Interviewer: The surface covered by this antibody Fv is a patch of strands and helices on an ABM domain-containing protein from Shewanella.

The target sequence is MGQLWINAGLVTEAGLDTDEVRLALHTLAASTVKEAGCIKFEVLQHQDNPSRFTLWEHWVSSDALSAHFEAEHTLAYLARNLTKVTYIENLTMVTNEEK

The starting binder is VH: QVQLQQSGAEVKKPGESLKISCKGSGYNFSYYAIGWVRQMPGKGLEWMGIILTFNSKARYSPSFQGQVTISADKSISTAYMQWSSLKASDTAMYYCARGPPPYGNDGEIYFSTRHIIWGQGTMVTVSS VL: DIQMTQSPSTLSASVGDRVTITCRASQSISNKLAWYQQKPGKAPKLLIYQASKLSSGVPSRFSGSESGTEFTLTISSLQPDDFATYYCQQNYNSHLTFGQGTKLEIK

The predicted pose of the binder on its target:
């Protein structure tokens, strides 16, 4: 299985401080970009609804993404119950190749 | 405490419908998949299917495709398995298990057993 | 389709014995293999993940290893609590196939 391009949506859990979530996601991204298999991991906040976040991810392989979900920084983030997943899109780079 | 609580044992007749439940607590339900495993009396474990709780997209083992319906209601952190018409051969213990976080909308997962939490099981007995 | 062939199907042993249970995959599955223990009427309990990593709270007498497509669960000194049925499971693809199981009985 080749490289993975992922666009994922997160929303702040009801009643939580969005600024706390923003900081936690920043910390998660800072650690995640250091993973050997991580090509890109960026967190963007929605201007029209600041409680919503979009993750822009690029991984060398599915094994790299599996390692990410077992990493201590990822597990620490997940354990805080700060966000819910709203969508996960698997994407392909648009190229001029016909095959 | 992270746990999955399953609905109670069922005794049914062939032809009846049934919906059993699996409620997650103590964790963020939307980040994890829920899988279902069947164990017929005296037999081994059989994986039946998995559901992405955030979008309710289910993926079934070929052996179970079309035999059952897996669903979820994330607003109450609950997954379900449903039969429209039970058969005697559906007599079994049914377990739900918290699966790994998904990485796509269509049930793309790489099973990491580190995240697994098992429900206590629901015994379903189907007899005339 | 990935087949997991587990052997033996039944194993008789005494307390203190070293026991070995084997699971063979029909193709390469990397280290994507888990071992479970199940006692009658109870849910399976995870023992080993990623072929060789001990799950939290599992005694160190349990260990897992791999060689090619062959995976081994070892109990170094069998205890009374270890009499149970053991299953391997591949998590390399979405079919998540279990082995047939090995019933470990007291001799």
């Amino acid at each position: 299985m080749g490289q993975l391009w992922i666009n994922a949506g997160l929303v702040t859990e009801a009643g939580l401080d969005t600024d706390e979530v923003r900081l936690a996601l920043h910390t998660l991204a800072a650690s995640t970009v250091k993973e050997a298999g991580c090509i890109k991991f960026e967190v963007l906040q929605h201007q029209d609804n600041p409680s919503r976040f979009t993750l822009w991810e690029h991984w060398v392989s599915s094994d790299a993404l599996s390692a990410h979900f077992e990493a201590e920084h990822t597990l620490a983030y997940l354990a805080r119950n700060l966000t819910k997943v709203t969508y996960i899109e698997n994407l392909t780079m648009v190229t001029n190749e016909e095959k | 405490q992270v746990q999955l609580q399953q609905s109670g044992a069922e005794v049914k007749k062939p032809g009846e419908s049934l919906k059993i439940s699996c409620k997650g607590s103590g964790y963020n339900f939307s980040y994890y998949a829920i899988g279902w495993v069947r164990q017929m009396p005296g037999k081994g474990l059989e994986w039946m299917g998995i559901i992405l709780t955030f979008n309710s997209k289910a993926r079934y083992s070929p052996s179970f495709q079309g035999q059952v319906t897996i669903s979820a209601d994330k607003s109450i952190s609950t997954a379900y398995m449903q039969w429209s018409s039970l058969k005697a051969s559906d007599t079994a213990m049914y377990y739900c298990a918290r699966g790994p976080p998904p990485y796509g909308n269509d049930g793309e997962i790489y099973f990491s057993t580190r995240h697994i939490i098992w429900g206590q099981g629901t015994m379903v007995t189907v007899s005339s | 389709d990935i087949q997991m062939t587990q052997s033996p199907s039944t194993l008789s042993a005494s307390v203190g014995d070293r026991v070995t249970i084997t699971c063979r995959a029909s193709q390469s599955i990397s280290n994507k293999l888990a071992w479970y223990q199940q006692k009658p009427g109870k849910a399976p309990k995870l023992l080993i993940y990623q072929a060789s990593k001990l799950s939290s709270g599992v005694p160190s007498r349990f260990s897992g290893s791999e060689s090619g497509t062959e995976f081994t669960l070892t109990i170094s000194s069998l205890q009374p609590d270890d009499f149970a049925t053991y299953y391997c499971q591949q998590n390399y693809n979405s079919h998540l196939t279990f082995g047939q199981g090995t019933k470990l009985e007291i001799k």

How do they meet?

Designer: Every structure and binding effect here is computed, and none is measured. H: and L: mark the binder's heavy and light chains, numbered sequentially rather than by an antibody scheme; unprefixed residues are the target's. CDR-H1 and CDR-H2 follow the strand from Thr83 to Ile88, while CDR-H3 reaches across to the helix bearing Phe69. Each candidate is compared with the parent sequence, the best design so far.

Interviewer: Is H:S30K a gain, a loss or neutral?

Designer: A large predicted loss. In CDR-H1, H:Ser30 lies against Lys84 and hydrogen-bonds to the Val85 backbone. With lysine, no reliable binding arrangement emerges. A long, positive side chain may be hard to fit beside Lys84.

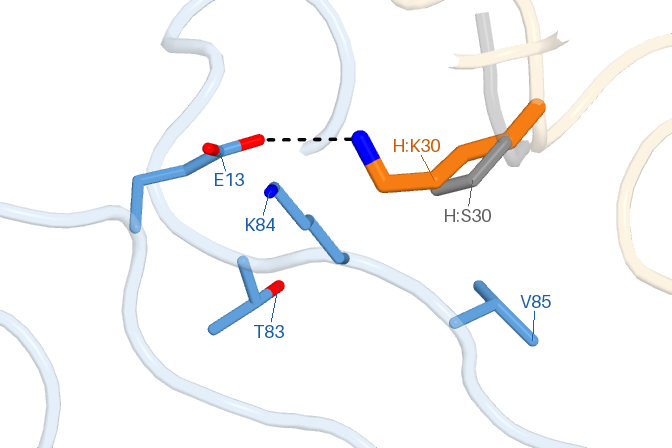
H:S30K near Lys84 and Val85, with the old side chain gray, the new one orange and target residues blue. Throughout, dashed lines are the polar contacts of just the one model drawn; the text counts only contacts that most of the models share.

Interviewer: Is H:N28L/H:S30H favourable or unfavourable?

Designer: Strongly unfavourable in the prediction. H:Asn28 and H:Ser30 hydrogen-bond to the backbone at Thr83 and Val85, and the candidate has no dependable placement. Leucine's side chain cannot hydrogen-bond and histidine is bulkier than serine, so either could be responsible.

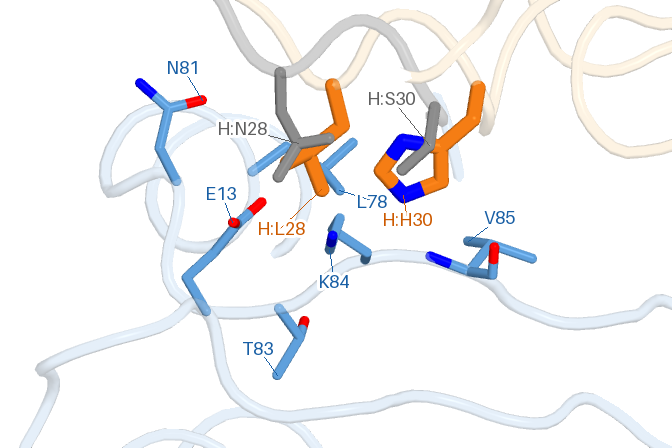
H:N28L/H:S30H beside Asn81, Thr83, Lys84 and Val85.

Interviewer: Does H:S30T/H:Y31W bind more tightly or more loosely?

Designer: More tightly, as modelled, and it becomes the parent sequence. H:Thr30 keeps the bond to Val85 and now packs against that residue. H:Trp31 retains tyrosine's contacts with Leu10, Leu78, Val85 and the Thr83 backbone, and also reaches Phe69. Fuller hydrophobic packing plausibly outweighs the hydrogen bonds lost at H:Asn105, though neither substitution can be credited alone.

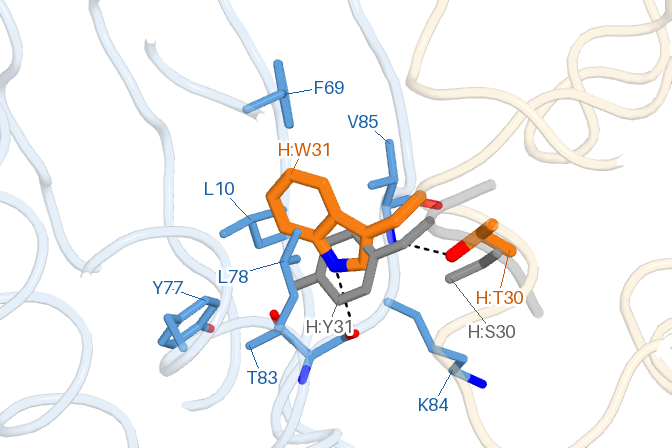
H:S30T/H:Y31W with Leu10, Phe69, Leu78, Thr83 and Val85.

Interviewer: What does H:F54L/H:P101F do to affinity?

Designer: Predicted affinity falls sharply. H:Phe54 in CDR-H2 covers Val85, Tyr87 and Ile88, and H:Pro101 in CDR-H3 rests on Phe69. The candidate finds no convincing fit. Shrinking one side chain while replacing a compact, rigid proline may disturb both loops.

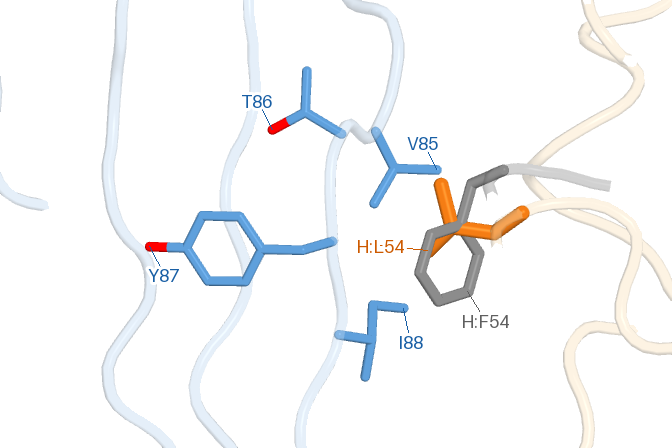
H:F54L against Val85, Thr86, Tyr87 and Ile88.

Interviewer: Does H:R114G compromise binding?

Designer: No, it is predicted to match the parent sequence, which stays. H:Arg114 in CDR-H3 packs against Glu70. Glycine hardly reaches it, but L:Tyr49 makes contact there, perhaps compensating.

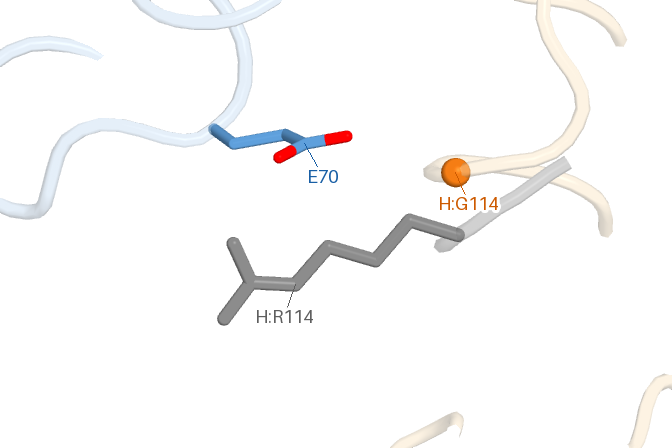
H:R114G next to Glu70.

Interviewer: Does H:F54L/H:Y103W weaken or strengthen the association?

Designer: Neither, by the prediction, so it is not kept. H:Leu54 still covers the strand. In CDR-H3, H:Tyr103 contacts Ile6, Leu65, Phe69 and Ile88, whereas tryptophan here keeps only Phe69 and Ile88. The binder shifts, losing the salt bridge from L:Lys32 to Asp63. A tie could hide opposing effects.

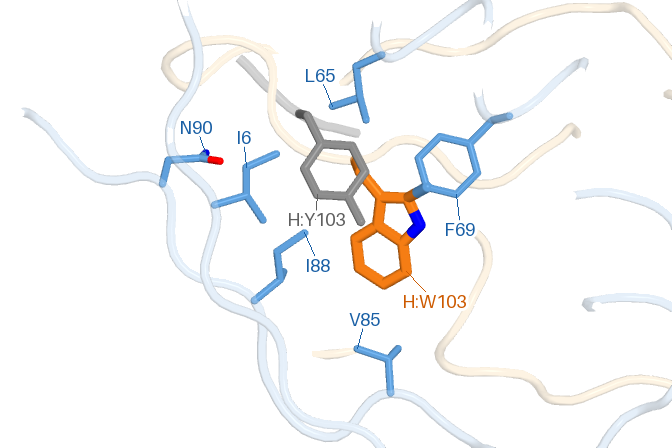
H:Y103W among Ile6, Leu65, Phe69 and Ile88.

Interviewer: How would you label H:T30W/H:F54I: gain, loss or neutral?

Designer: A large computed loss, with no trustworthy complex. Both parent residues pack on Val85. Tryptophan may crowd the strand where threonine hydrogen-bonds, which fits the results with lysine and histidine there, but isoleucine could contribute too.

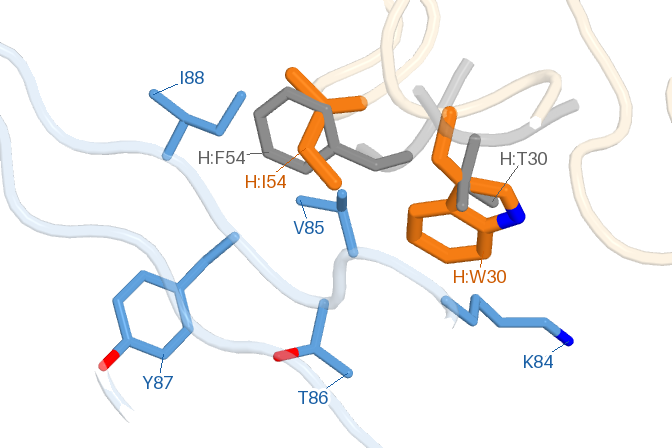
H:T30W/H:F54I along Lys84, Val85, Tyr87 and Ile88.

Interviewer: Is H:Y103W alone favourable or unfavourable?

Designer: Favourable in the model, and it joins the parent sequence. Tryptophan keeps tyrosine's hydrophobic partners, adds Ala8 and Val85, and hydrogen-bonds to Glu57. The larger ring seems to fill the space between strands and helix while offering its NH to an acid. The earlier tie suggests that H:F54L cancels this benefit.

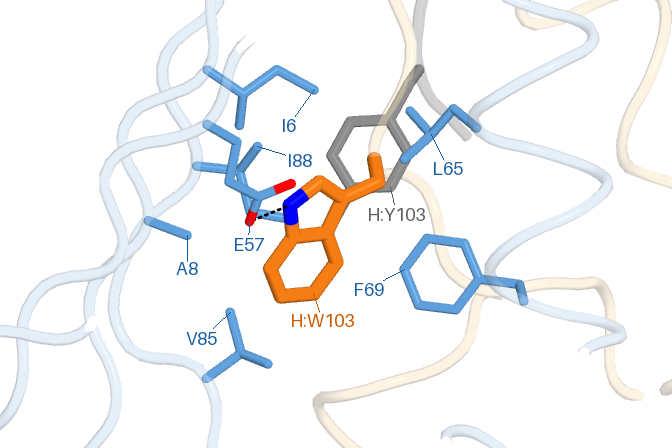
H:Y103W with Ile6, Ala8, Glu57, Leu65, Phe69, Val85 and Ile88.

Interviewer: Is binding tighter or looser with H:N28T/H:F54L?

Designer: Looser, according to the prediction. H:Thr28 gains a hydrogen bond to Glu13 but lacks asparagine's bond to the Thr83 backbone. H:Leu54 gives up Ile88, and H:Trp31 loses its bond to the Thr83 side chain. Both substitutions may loosen the hold on this strand.

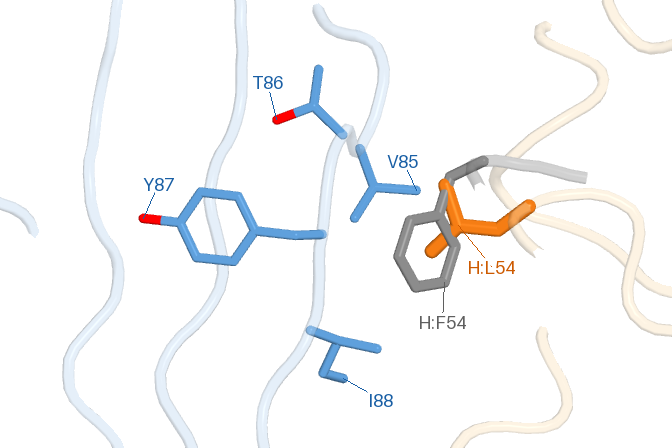
H:F54L beside Val85, Thr86, Tyr87 and Ile88.

Interviewer: How does H:Y32L/H:N105K affect affinity?

Designer: Computed affinity drops steeply. H:Tyr32 in CDR-H1 only grazes Leu78, and leucine makes no lasting contact. In CDR-H3, H:Asn105 packs on Asn90, while lysine merely brushes Met1 and Leu4. Such small contact changes do not explain so large a drop.

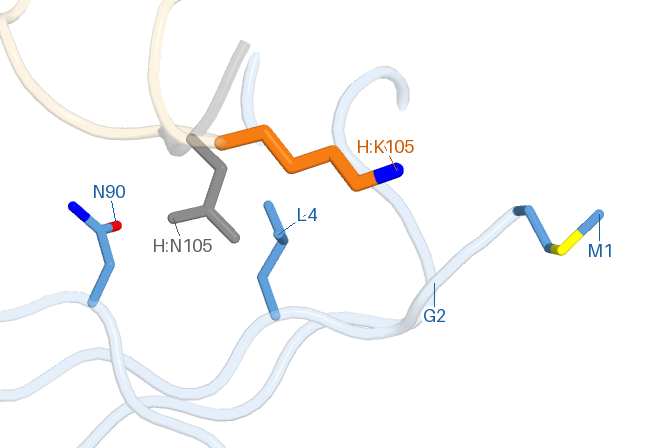
H:N105K near Met1, Leu4 and Asn90.

Interviewer: Does H:N28H compromise binding?

Designer: Yes, severely in the model. Histidine packs against Glu13, Asn81 and Lys84 and bonds to the Asn81 backbone, but asparagine's bond to the Thr83 backbone disappears. H:Trp31 also loses Phe69 and its bond to the Thr83 side chain. This lone substitution suggests that asparagine helps seat the whole loop.

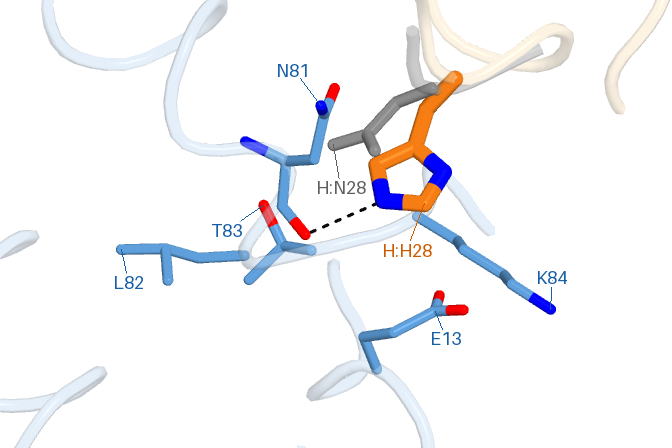
H:N28H among Glu13, Asn81, Thr83 and Lys84.

Interviewer: Is the association weaker or stronger with H:Y32D/L:K32R?

Designer: Predicted to be much weaker, and no clear arrangement emerges. L:Lys32 in CDR-L1 forms a salt bridge with Asp63, which arginine could in principle preserve. Aspartate replaces a ring near hydrophobic Leu78 with a charge, a possible cost, but the effects cannot be separated.

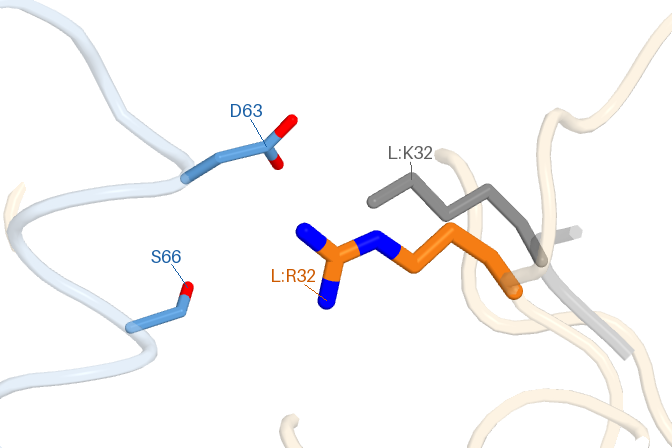
L:K32R, laid onto the parent's pose, near Asp63 and Ser66.

Interviewer: Is H:Y32E/H:Y110V a gain, a loss or neutral?

Designer: A large predicted loss, without a reliable placement. H:Tyr32 skims Leu78, and H:Tyr110 in CDR-H3 skims Ser62 and Ser66, so contacts explain little. Every candidate replacing H:Tyr32 fares badly, hinting at a structural role, although each carries another substitution.

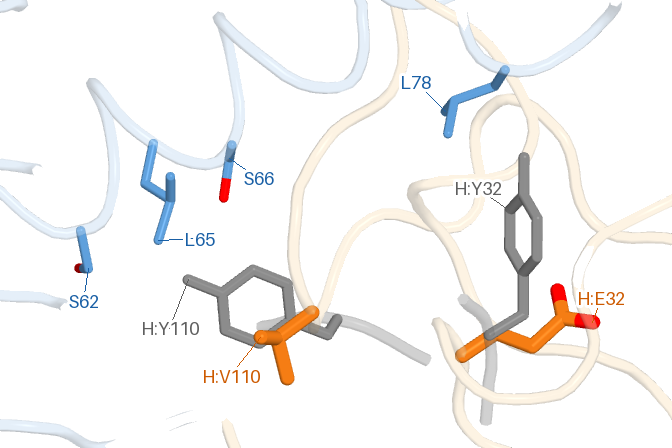
H:Y32E/H:Y110V, laid onto the parent's pose, with Ser62, Ser66 and Leu78.

Interviewer: Is H:W31F/H:P101S favourable or unfavourable?

Designer: Very unfavourable, as computed. Phenylalanine keeps Leu10, Leu78 and Val85 but loses Phe69 and Tyr77, and it has no donor for tryptophan's hydrogen bonds to Thr83. Serine scarcely meets Phe69, where proline packs. The Asp63 salt bridge also goes. Both substitutions thin the hydrophobic centre, probably sharing the cost.

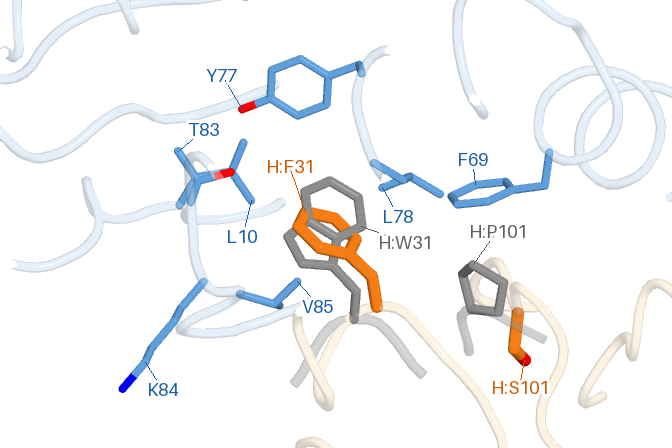
H:W31F/H:P101S with Leu10, Phe69, Tyr77, Leu78 and Thr83.

Interviewer: Does H:N105S/H:Y110N bind more tightly or more loosely?

Designer: More tightly in the prediction, and both substitutions enter the parent sequence. The contacts do not show why. Serine only brushes Asn90, where asparagine packs, H:Asn110 remains marginal at Ser66, and H:Trp31 loses Phe69. Smaller side chains may let CDR-H3 settle more easily, but that is conjecture.

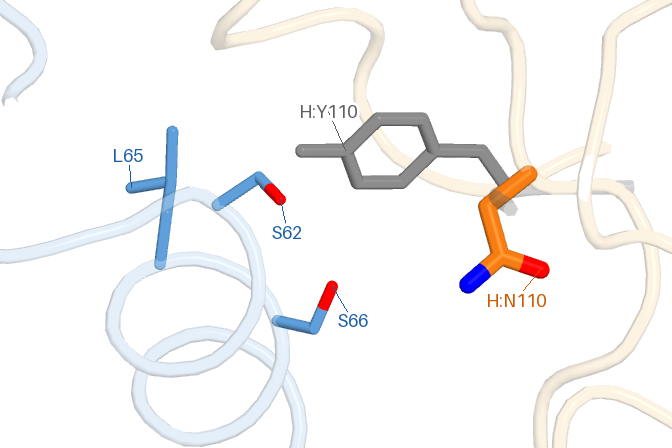
H:Y110N near Ser62, Leu65 and Ser66.

Interviewer: What is the effect of H:P101I/H:N110T on affinity?

Designer: Modelled affinity decreases greatly, and the complex is uncertain. H:Pro101 rests on Phe69, while H:Asn110 hardly meets Ser66. Proline's constraint on the backbone may matter, since phenylalanine, serine and isoleucine all accompany large losses here, though never alone.

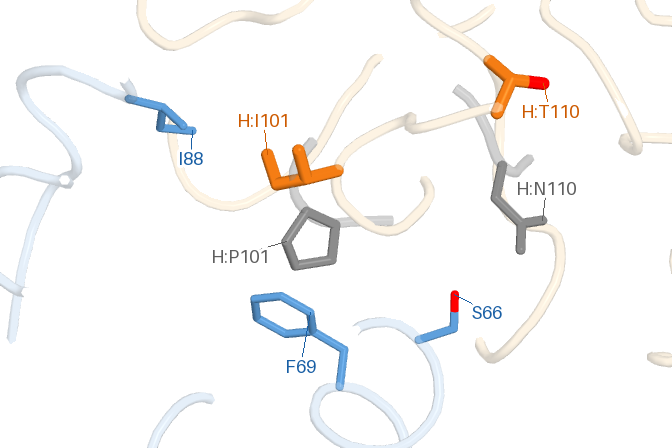
H:P101I/H:N110T, laid onto the parent's pose, with Ser66, Phe69 and Ile88.

Interviewer: Does H:P102A/L:N91Y compromise binding?

Designer: Yes, heavily by the prediction, with no credible fit. H:Pro102 packs on Ile88, and L:Asn91 in CDR-L3 has no persistent target contact. Alanine could loosen the loop carrying H:Trp103, or tyrosine could crowd the binder internally.

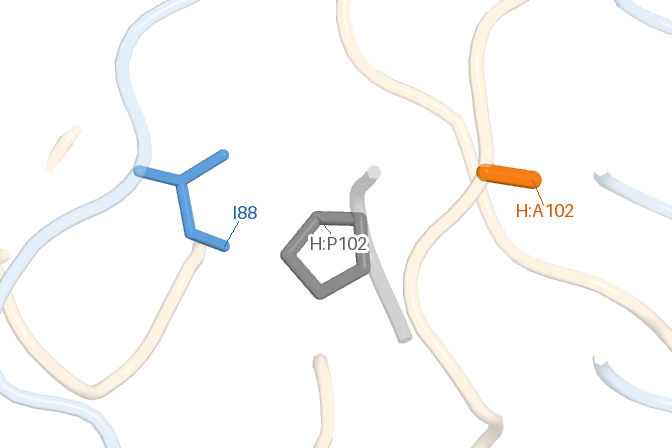
H:P102A, laid onto the parent's pose, beside Ile88.

Interviewer: Which design comes out best?

Designer: The one carrying H:S30T/H:Y31W/H:Y103W/H:N105S/H:Y110N. It is predicted to bind far better than the start, with a confidently modelled interface.

Its sequence is VH: QVQLQQSGAEVKKPGESLKISCKGSGYNFTWYAIGWVRQMPGKGLEWMGIILTFNSKARYSPSFQGQVTISADKSISTAYMQWSSLKASDTAMYYCARGPPPWGSDGEINFSTRHIIWGQGTMVTVSS VL: DIQMTQSPSTLSASVGDRVTITCRASQSISNKLAWYQQKPGKAPKLLIYQASKLSSGVPSRFSGSESGTEFTLTISSLQPDDFATYYCQQNYNSHLTFGQGTKLEIK

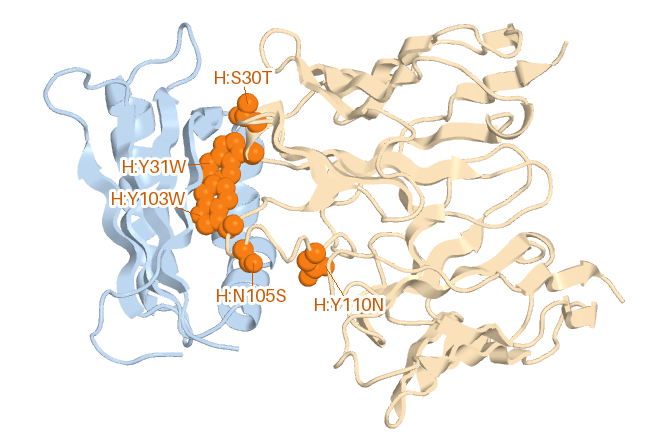
The whole final complex, with the target pale blue, the binder pale orange and side chains that differ from the start as orange spheres.

Interviewer: What does this target want from a binder?

Designer: The predictions favour large aromatics that also donate hydrogen bonds: H:Trp103 among Ile6, Ala8, Leu65, Phe69, Val85 and Ile88, bonded to Glu57, and H:Trp31 against Leu10, Tyr77, Leu78 and Val85, bonded to Thr83. Along the strand, they favour compact polar residues, H:Asn28 and H:Thr30, bonded to the target's backbone, with H:Phe54 covering Val85, Tyr87 and Ile88.

They also support keeping H:Pro101 on Phe69, H:Pro102 on Ile88, H:Tyr32, and L:Lys32 opposite Asp63, although that evidence comes from paired substitutions. At the rim, small polar residues suit H:Ser105 and H:Asn110, and H:Arg114 looks dispensable in the parent where it is replaced. The predictions argue against bulk at heavy-chain position 30, leucine at 54, and anything that costs CDR-H1 its hydrogen bonds to Thr83.